# Designing a nanobody against a mycobacterial DUF4065 protein

The surface our nanobody covers is mostly helical, with some loop at its edges, and mixes aromatic and aliphatic side chains with charged ones. It belongs to a DUF4065 domain-containing protein from Mycobacteriales.

Target sequence: MASVHDVAAYLVDKFGVLGTMKLEKLAYYSQAWWVARNSVPLFPEHLEAWRMGPVCPELYVCHRRQNFVDSWAWGDVDALTSVEKQHIDAIADVYGAYSGFRLGDMTHQERPWNIAMAKGQNSTIEIEDMRSFFRERDTAGA

Starting nanobody: QVQLVESGGGLVQVGGSLRLSCVVSGSDFSPSTVGWYRQAPGKRREMVADISIFGSTKYAGSVKGRFTISRDNAKKTSYLQMNNVKPEDTGVYYCRLWNYGDYWGQGTQVTVSS

Predicted starting complex, target first:
């Protein structure tokens, strides 16, 4: 099982320079869609509902007080499988044109963040809430 | 506000090709399924093609094998490549975005002439 740090290292390597808010939201969407498609987590680290959207505390402690990062020493891109890399590439293709702020706004309109936030700030975003919501969204047409 | 702008319509000869574009502009929006629909004079608006957030496609039987839908997420643009067009393809072509909201463009006219 990949670590969130391996995912973060891959994302930062792909973008070269990445806003830390955007890093957090891309890691969130990587997990959420992976769980929707595979019914198991991509990484074991938990996500929390913060005011500006989902945050992984394990990532946050490594980038706090920084607006941008250009490397991620805590992860190893070679720890990811080719299928996991393809998944993260697809996430970057879909979401990578948006700012971290805009990505945060998207999460505010989605059940996983809202359910967790209703329990209080920094509450855990549950794997099952991500799985069910994003599974419903993985369709073409109706 | 989300705005959809279709372009690329016009006059095309039977058997010819035309590429329609749909550019999303204005306020930001969540990633959505993109569809192309058409309406011929005196007929109901019908689905032509859909493409999901991650690229899965669906086509109306009447256009399968002749039309190709695609998307460029970086440009927030969808394309409908129309090949081997027939007189029956004449109509106003609309792009549509949905999943989180439901948005339509103003349409672009396609006229197939012999």
């Amino acid at each position: 099982m990949a670590s969130v740090h391996d995912v973060a290292a891959y994302l930062v390597d792909k973008f070269g320079v990445l806003g830390t808010m955007k890093l957090e939201k891309l890691a969130y969407y990587s997990q959420a869609w992976w769980v929707a498609r595979n019914s198991v987590p991509l990484f074991p680290e938990h996500l929390e509902a913060w005011r500006m959207g989902p945050v992984c505390p394990e990532l946050y402690v490594c980038h706090r007080r920084q607006n941008f990062v250009d490397s991620w020493a805590w992860g190893d891109v070679d720890a990811l499988t080719s299928v996991e890399k393809q998944h993260i590439d697809a996430i970057a293709d879909v979401y990578g044109a948006y700012s971290g702020f805009r990505l945060g706004d998207m999460t505010h309109q989605e059940r996983p963040w809202n359910i967790a936030m209703a329990k209080g700030q920094n509450s855990t975003i549950e794997i099952e809430d991500m799985r069910s919501f994003f599974r419903e969204r993985d369709t073409a047409g109706a | 506000q989300v705005q959809l702008v279709e372009s690329g319509g016009g006059l095309v000869q039977v058997g010819g090709s035309l590429r329609l574009s749909c550019v999303v502009s204005g306020s930001d929006f969540s990633p959505s399924t993109v569809g192309w629909y058409r309406q011929a004079p005196g007929k109901r608006r019908e689905m032509v093609a859909d493409i999901s957030i991650f690229g899965s496609t669906k086509y109306a039987g009447s256009v399968k094998g002749r039309f190709t839908i695609s998307r460029d997420n970086a440009k927030k643009t969808s394309y409908l490549q129309m090949n081997n067009v027939k007189p029956e393809d004449t109509g106003v072509y609309y792009c549509r975005l949905w999943n989180y909201g439901d948005y339509w463009g103003q349409g672009t006219q396609v006229t197939v002439s012999s």

Every structure and binding outcome here is a computed prediction, and none comes from an experiment. Residues are numbered sequentially along each chain, without an antibody numbering scheme.

At the start, the binder's CDR1 lies against target Tyr95, Tyr98, Arg102 and Met106. CDR2 meets a patch around target Trp33 and Val94, while CDR3 reaches target Glu110, Arg137 and Gly141.

Each variant is compared with the baseline, the best design so far. Changes always refer to the binder, and they are dropped unless the variant becomes the baseline.

## 1. Ser56Asp

Ser56, in CDR2, only grazes target Ala140. With aspartate here, predicted binding is essentially unchanged. Asp56 forms a salt bridge with target Arg37 but sits near the like charge of target Asp138, and the binder's Asp28 loses its salt bridge. Gains and costs probably cancel.

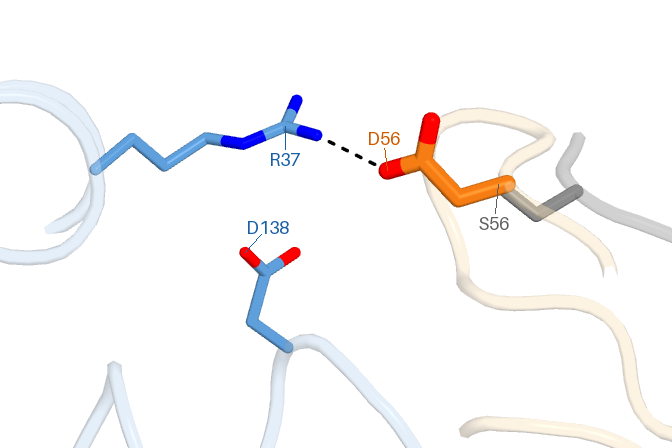
Ser56Asp beside target Arg37 and Asp138, with the old side chain gray, the new one orange and target residues blue. The close-ups each come from a single predicted structure, whose polar contacts are dashed; the text follows the consensus of the predictions, so the two can differ.

## 2. Ser30His/Phe54Glu

Ser30 in CDR1 brushes target Tyr98, while Phe54 in CDR2 packs against target Trp33, Arg37, Ala90, Ile91 and Val94. The pair is predicted to weaken binding greatly, and the binder cannot be placed reliably. Putting a charge on a mostly hydrophobic patch is the likely problem, though His30 may contribute.

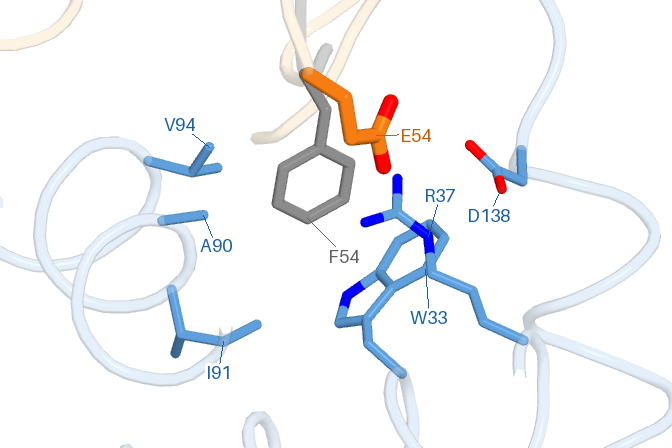
Phe54Glu laid onto the baseline pose, with target Trp33, Arg37, Ala90, Ile91, Val94 and Asp138.

## 3. Pro31Ser/Phe54Thr

Pro31 in CDR1 rests on target Tyr95, Tyr98 and Met106, and Phe54 covers the Trp33 patch. Predicted binding weakens sharply, with no trustworthy pose. Both replacements are small and polar, so lost nonpolar packing is a plausible cause, but we cannot divide the blame.

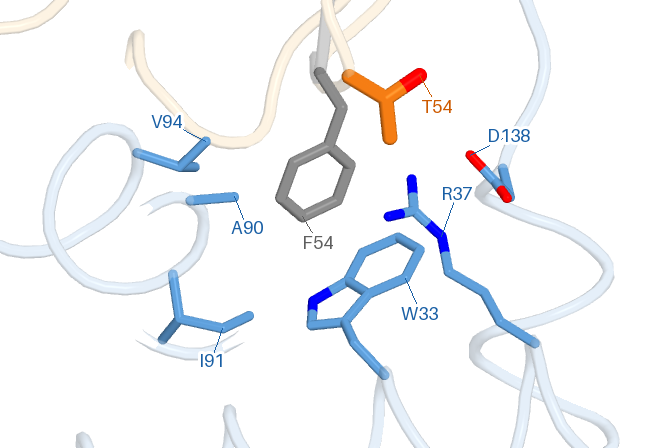
Phe54Thr laid onto the baseline pose, with target Trp33, Arg37, Ala90, Ile91, Val94 and Asp138.

## 4. Asp28Tyr/Tyr100Val

Asp28 in CDR1 forms a salt bridge with target Arg102, and Tyr100 in CDR3 lies against target Glu110 and Arg137. The prediction shows little change in binding. In a shifted pose, Tyr28 packs against target Tyr98, Arg102, Asp105 and Met106 and hydrogen-bonds to Asp105, while Val100 meets target Met106 and Gln109. Adding one ring may offset removing the other.

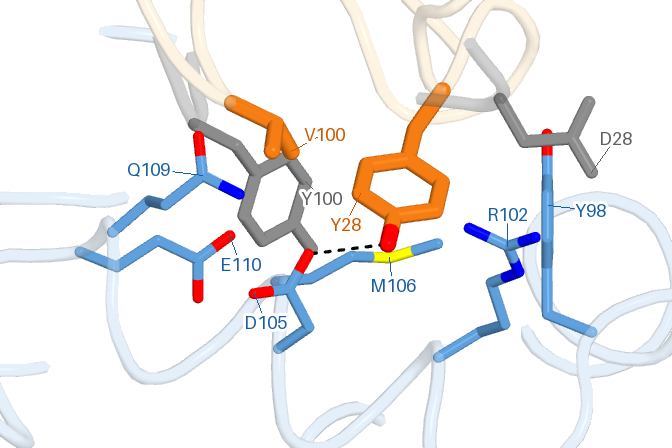
Asp28Tyr/Tyr100Val, with the old binder laid onto the new pose, near target Tyr98, Arg102, Asp105, Met106, Gln109 and Glu110.

## 5. Pro31Met

Pro31, which sits on target Tyr95, Tyr98 and Met106, becomes methionine. This is predicted to weaken binding. Met31 keeps those partners and adds target Val94, but the pose shifts and the binder's framework Asn73 loses its hydrogen bond to target Asp93. The contacts give no clear explanation, though a long, flexible chain may fit poorly.

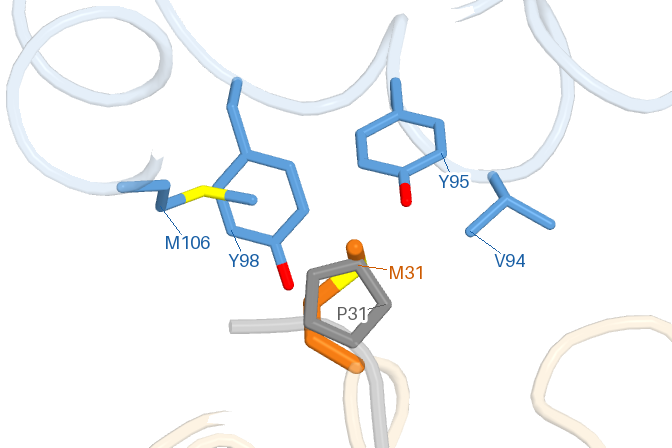
Pro31Met with target Val94, Tyr95, Tyr98 and Met106.

## 6. Ser52Ile

Ser52 in CDR2 makes only glancing contact with target Thr139 and Ala140. Isoleucine leaves predicted binding about level. It packs against target Asp138 and Ala140, but the binder's neighbouring Ile53 comes off target Val94. The extra bulk seems to trade one contact for another.

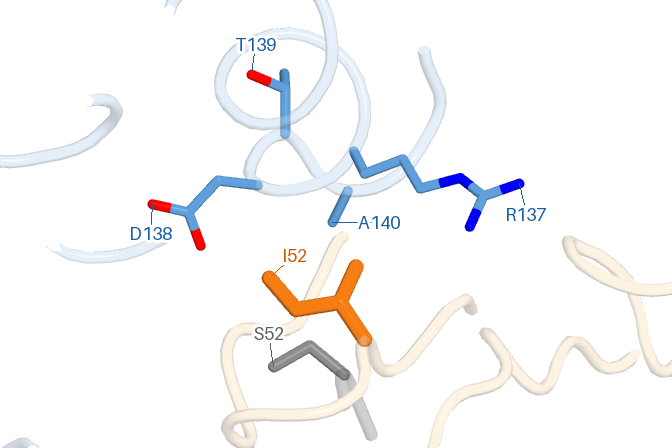
Ser52Ile with target Arg137, Asp138, Thr139 and Ala140.

## 7. Phe54Glu

This time Phe54 alone is changed, where it lies on target Trp33, Arg37, Ala90, Ile91 and Val94. Glutamate is predicted to weaken binding severely, and no dependable pose emerges. It is therefore enough to account for variant 2. Even with target Arg37 nearby, a carboxylate apparently cannot replace a ring on this patch.

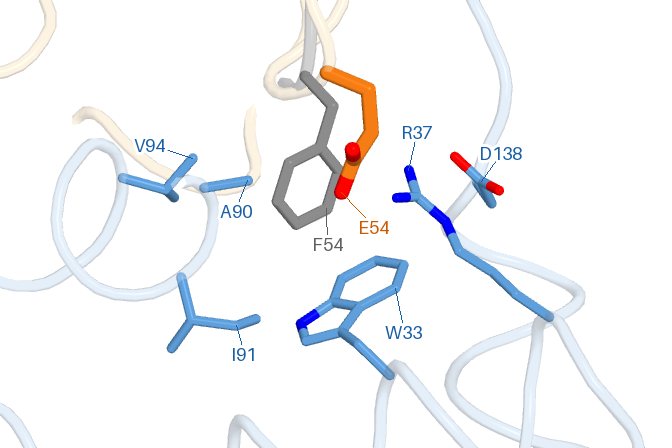
Phe54Glu alone, laid onto the baseline pose, with target Trp33, Arg37, Ala90, Ile91, Val94 and Asp138.

## 8. Asp28Ala/Ser30Asn

Asp28 pairs with target Arg102, and Ser30 lightly touches target Tyr98. Binding is predicted to stay much the same. Ala28 makes little contact, but Asn30 packs against target Met106, and the backbones of binder Phe29 and Asn99 hydrogen-bond to target Arg102 and Arg137, respectively. The salt bridge appears replaceable.

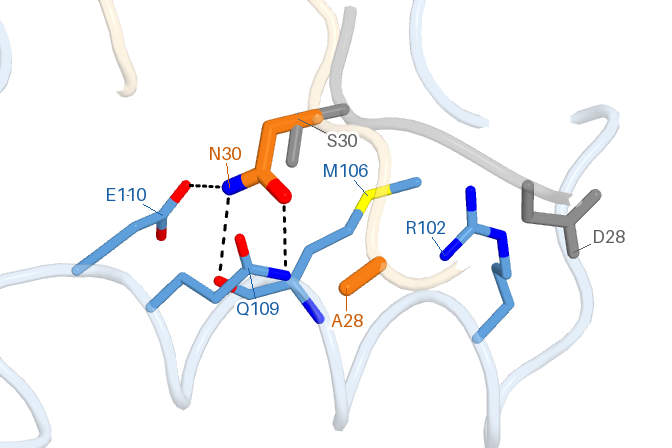
Asp28Ala/Ser30Asn with target Arg102, Met106, Gln109 and Glu110.

## 9. Asp28Arg

This change reverses the charge facing target Arg102, the salt-bridge partner of Asp28. It makes no appreciable difference to predicted binding. Arg28 hydrogen-bonds to Arg102 through its backbone and packs against target Gln109. Negative charge at position 28 seems dispensable.

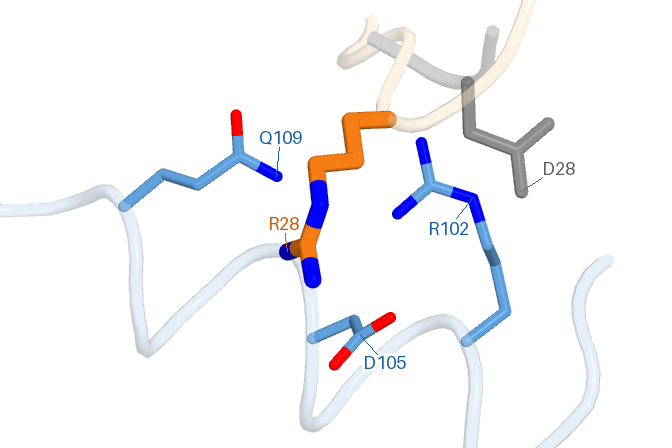
Asp28Arg, with the old binder laid onto the new pose, near target Arg102, Asp105 and Gln109.

## 10. Ser52Gly/Phe54Trp

Ser52 skims target Thr139 and Ala140, and Phe54 occupies the Trp33 patch. Together the changes are predicted to strengthen binding, and this variant becomes the baseline.

Trp54 packs against target Trp33, Ala90, Ile91 and Val94, while Gly52 hardly reaches target Ala140. Binder Ser56 gains a hydrogen bond to the backbone of target Asp138, and binder Lys58 settles on Ala140. The larger ring may cover the patch better, or glycine may let CDR2 adjust; neither change is tested alone.

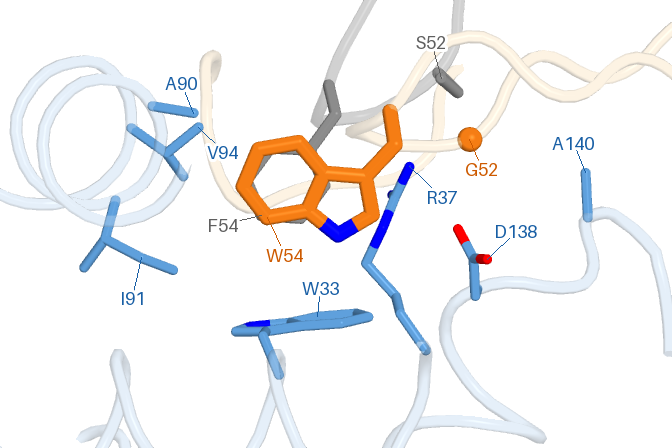
Ser52Gly/Phe54Trp with target Trp33, Arg37, Ala90, Ile91, Val94, Asp138 and Ala140.

## 11. Phe29Tyr/Tyr100Gln

In the new baseline, Phe29 in CDR1 grazes target Tyr98. Tyr100 packs against target Met106 and Glu110 and hydrogen-bonds to Glu110 and Arg137. Weaker binding is predicted for the pair. The pose shifts, and although the binder's Tyr29 makes a backbone hydrogen bond to target Arg102, Gln100 retains only slight contact with Arg137. Losing the tyrosine's packing and hydrogen bonds is a likely cost.

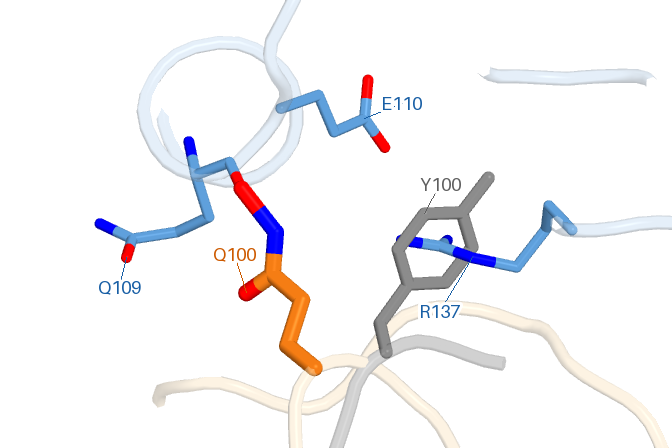
Tyr100Gln, with the old binder laid onto the new pose, near target Gln109, Glu110 and Arg137.

## 12. Asp50Met/Lys58Leu

Both of these CDR2 residues touch target Ala140, and Asp50 also packs against target Gly141 and hydrogen-bonds to its backbone. The variant is predicted to weaken binding drastically and yields no reliable pose. The exposed backbone of this target loop may need polar partners, though either change could be responsible.

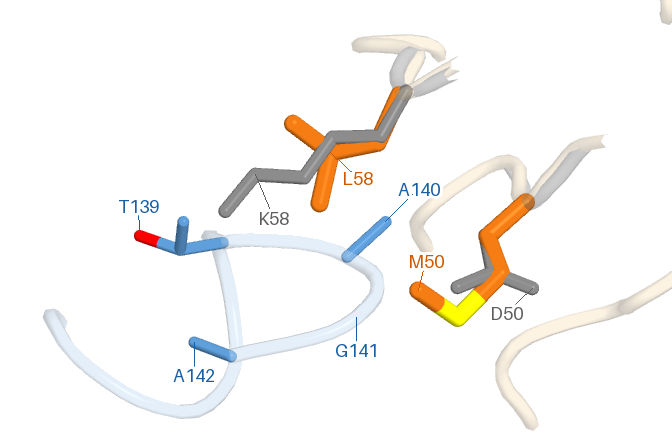
Asp50Met/Lys58Leu laid onto the baseline pose, with target Thr139, Ala140, Gly141 and Ala142.

## 13. Asp28Tyr/Pro31Val

Asp28 has its salt bridge to target Arg102 and a backbone hydrogen bond to target Tyr98, while Pro31 rests on target Tyr95 and Tyr98. This combination is predicted to strengthen binding, so both changes enter the baseline.

Tyr28 packs against target Arg102 and Met106 and hydrogen-bonds to Arg102 and Asp105. Val31 contacts target Val94, Tyr95, Tyr98 and Met106. Methionine reached the same residues in variant 5, so valine's compact shape may matter, but the gain cannot be assigned to either change alone.

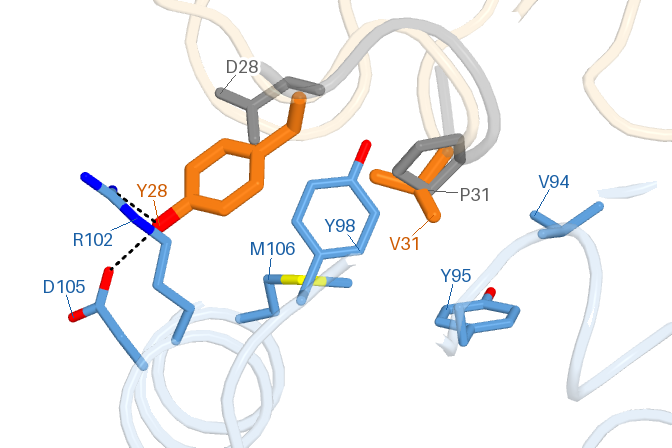
Asp28Tyr/Pro31Val with target Val94, Tyr95, Tyr98, Arg102, Asp105 and Met106.

## 14. Tyr28Gln/Phe29Ser

Tyr28 engages target Arg102, Asp105 and Met106, whereas Phe29 only brushes target Tyr98. Replacing both rings is predicted to weaken binding greatly. Gln28 and Ser29 barely reach the target. Lost Tyr28 contacts may matter, but position 28 tolerated non-aromatic residues earlier, so Phe29 may also help hold CDR1 in shape.

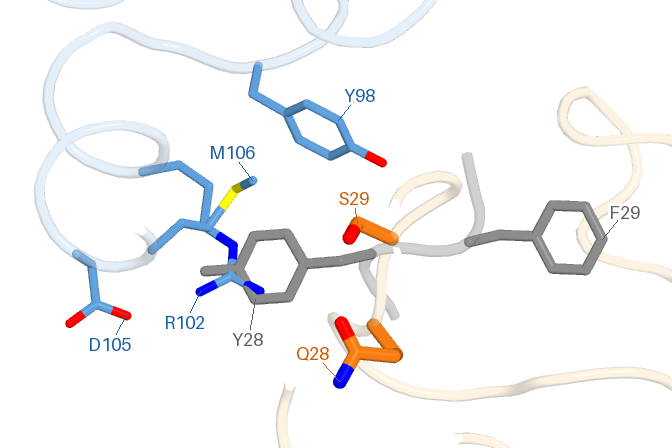
Tyr28Gln/Phe29Ser with target Tyr98, Arg102, Asp105 and Met106.

## 15. Ser30Gly/Tyr100Leu

Ser30 now hydrogen-bonds to target Tyr98 and the backbone of target Val94. Tyr100 packs against target Met106, Gln109 and Glu110 and hydrogen-bonds to Glu110 and Arg137. Predicted binding weakens. Gly30 keeps only a backbone hydrogen bond to Tyr98, Leu100 packs without hydrogen bonding, and binder Val31 comes off Val94 and Tyr98. Removing the hydroxyl groups probably contributes, in unknown shares.

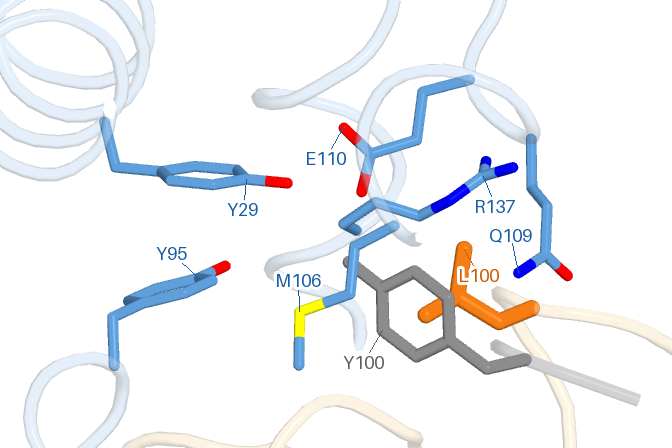
Tyr100Leu with target Tyr29, Tyr95, Met106, Gln109, Glu110 and Arg137.

## 16. Lys58Met/Asn99Glu

Lys58 lies against target Ala140 and Ala142 and hydrogen-bonds to the Ala142 backbone. Asn99 in CDR3 packs against target Arg137 and hydrogen-bonds to it through its own backbone. Binding is predicted to weaken steeply, leaving the pose uncertain. As in variant 12, a nonpolar residue replaces Lys58, which suggests that the lysine matters, although Glu99 could also be the cause.

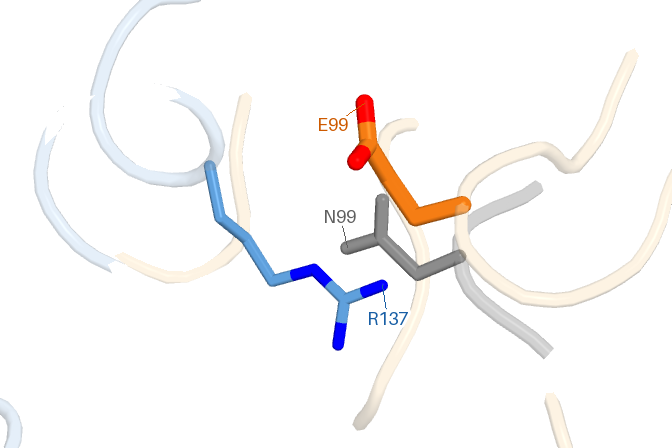
Asn99Glu laid onto the baseline pose, with target Arg137.

## 17. Gly52Ala

Gly52 scarcely touches target Ala140. Adding a methyl group is predicted to strengthen binding, and the change is kept. Ala52 packs against Ala140, binder Ser56 hydrogen-bonds to that residue's backbone, and binder Ile53 regains target Val94, though Val31 loses it. Alanine probably fills a small gap without the bulk of the isoleucine in variant 6.

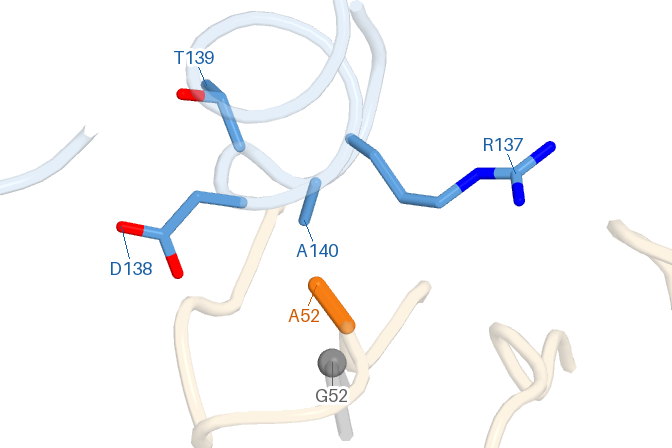
Gly52Ala with target Arg137, Asp138, Thr139 and Ala140.

## The final design

Variant 17 is the best design overall, carrying Asp28Tyr/Pro31Val/Ser52Ala/Phe54Trp relative to the start. It is predicted to bind far more strongly than the starting nanobody, and its interface is modelled with confidence.

Final nanobody: QVQLVESGGGLVQVGGSLRLSCVVSGSYFSVSTVGWYRQAPGKRREMVADIAIWGSTKYAGSVKGRFTISRDNAKKTSYLQMNNVKPEDTGVYYCRLWNYGDYWGQGTQVTVSS

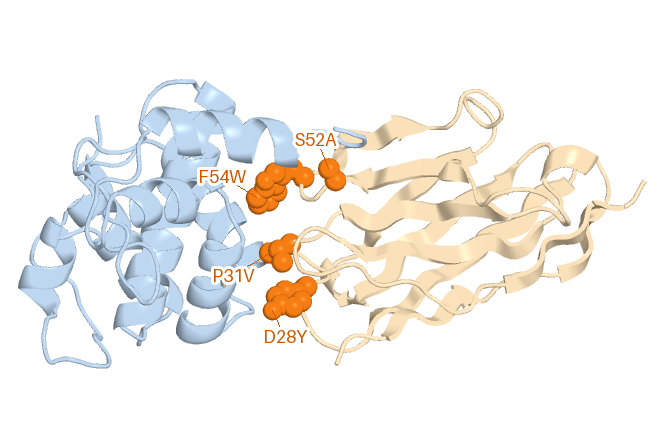
The whole final complex, with the target pale blue, the binder pale orange and side chains that differ from the start as orange spheres.

## What this target wants from a binder

The predictions favor a large aromatic residue at binder position 54, covering target Trp33, Ala90, Ile91 and Val94, with Ile53 alongside. At position 52, facing target Ala140, they favor a small nonpolar side chain. These positions have the most direct evidence, from single changes.

In CDR1, they favor Tyr28 against target Arg102 and Met106, combined with a compact Val31 on target Tyr95 and Tyr98. A salt bridge from position 28 appears optional. Paired changes also argue for keeping Phe29, the hydrogen-bonding Ser30, and Tyr100, which both packs and hydrogen-bonds around target Glu110 and Arg137. The same kind of evidence supports polar Asp50, Lys58 and Asn99 beside the target's C-terminal stretch.

The predictions most clearly disfavor glutamate at position 54 and, less severely, methionine at 31. With less certainty, they also disfavor small polar residues at 31 and 54 together, nonpolar replacements at 58, and removing both rings at 28 and 29.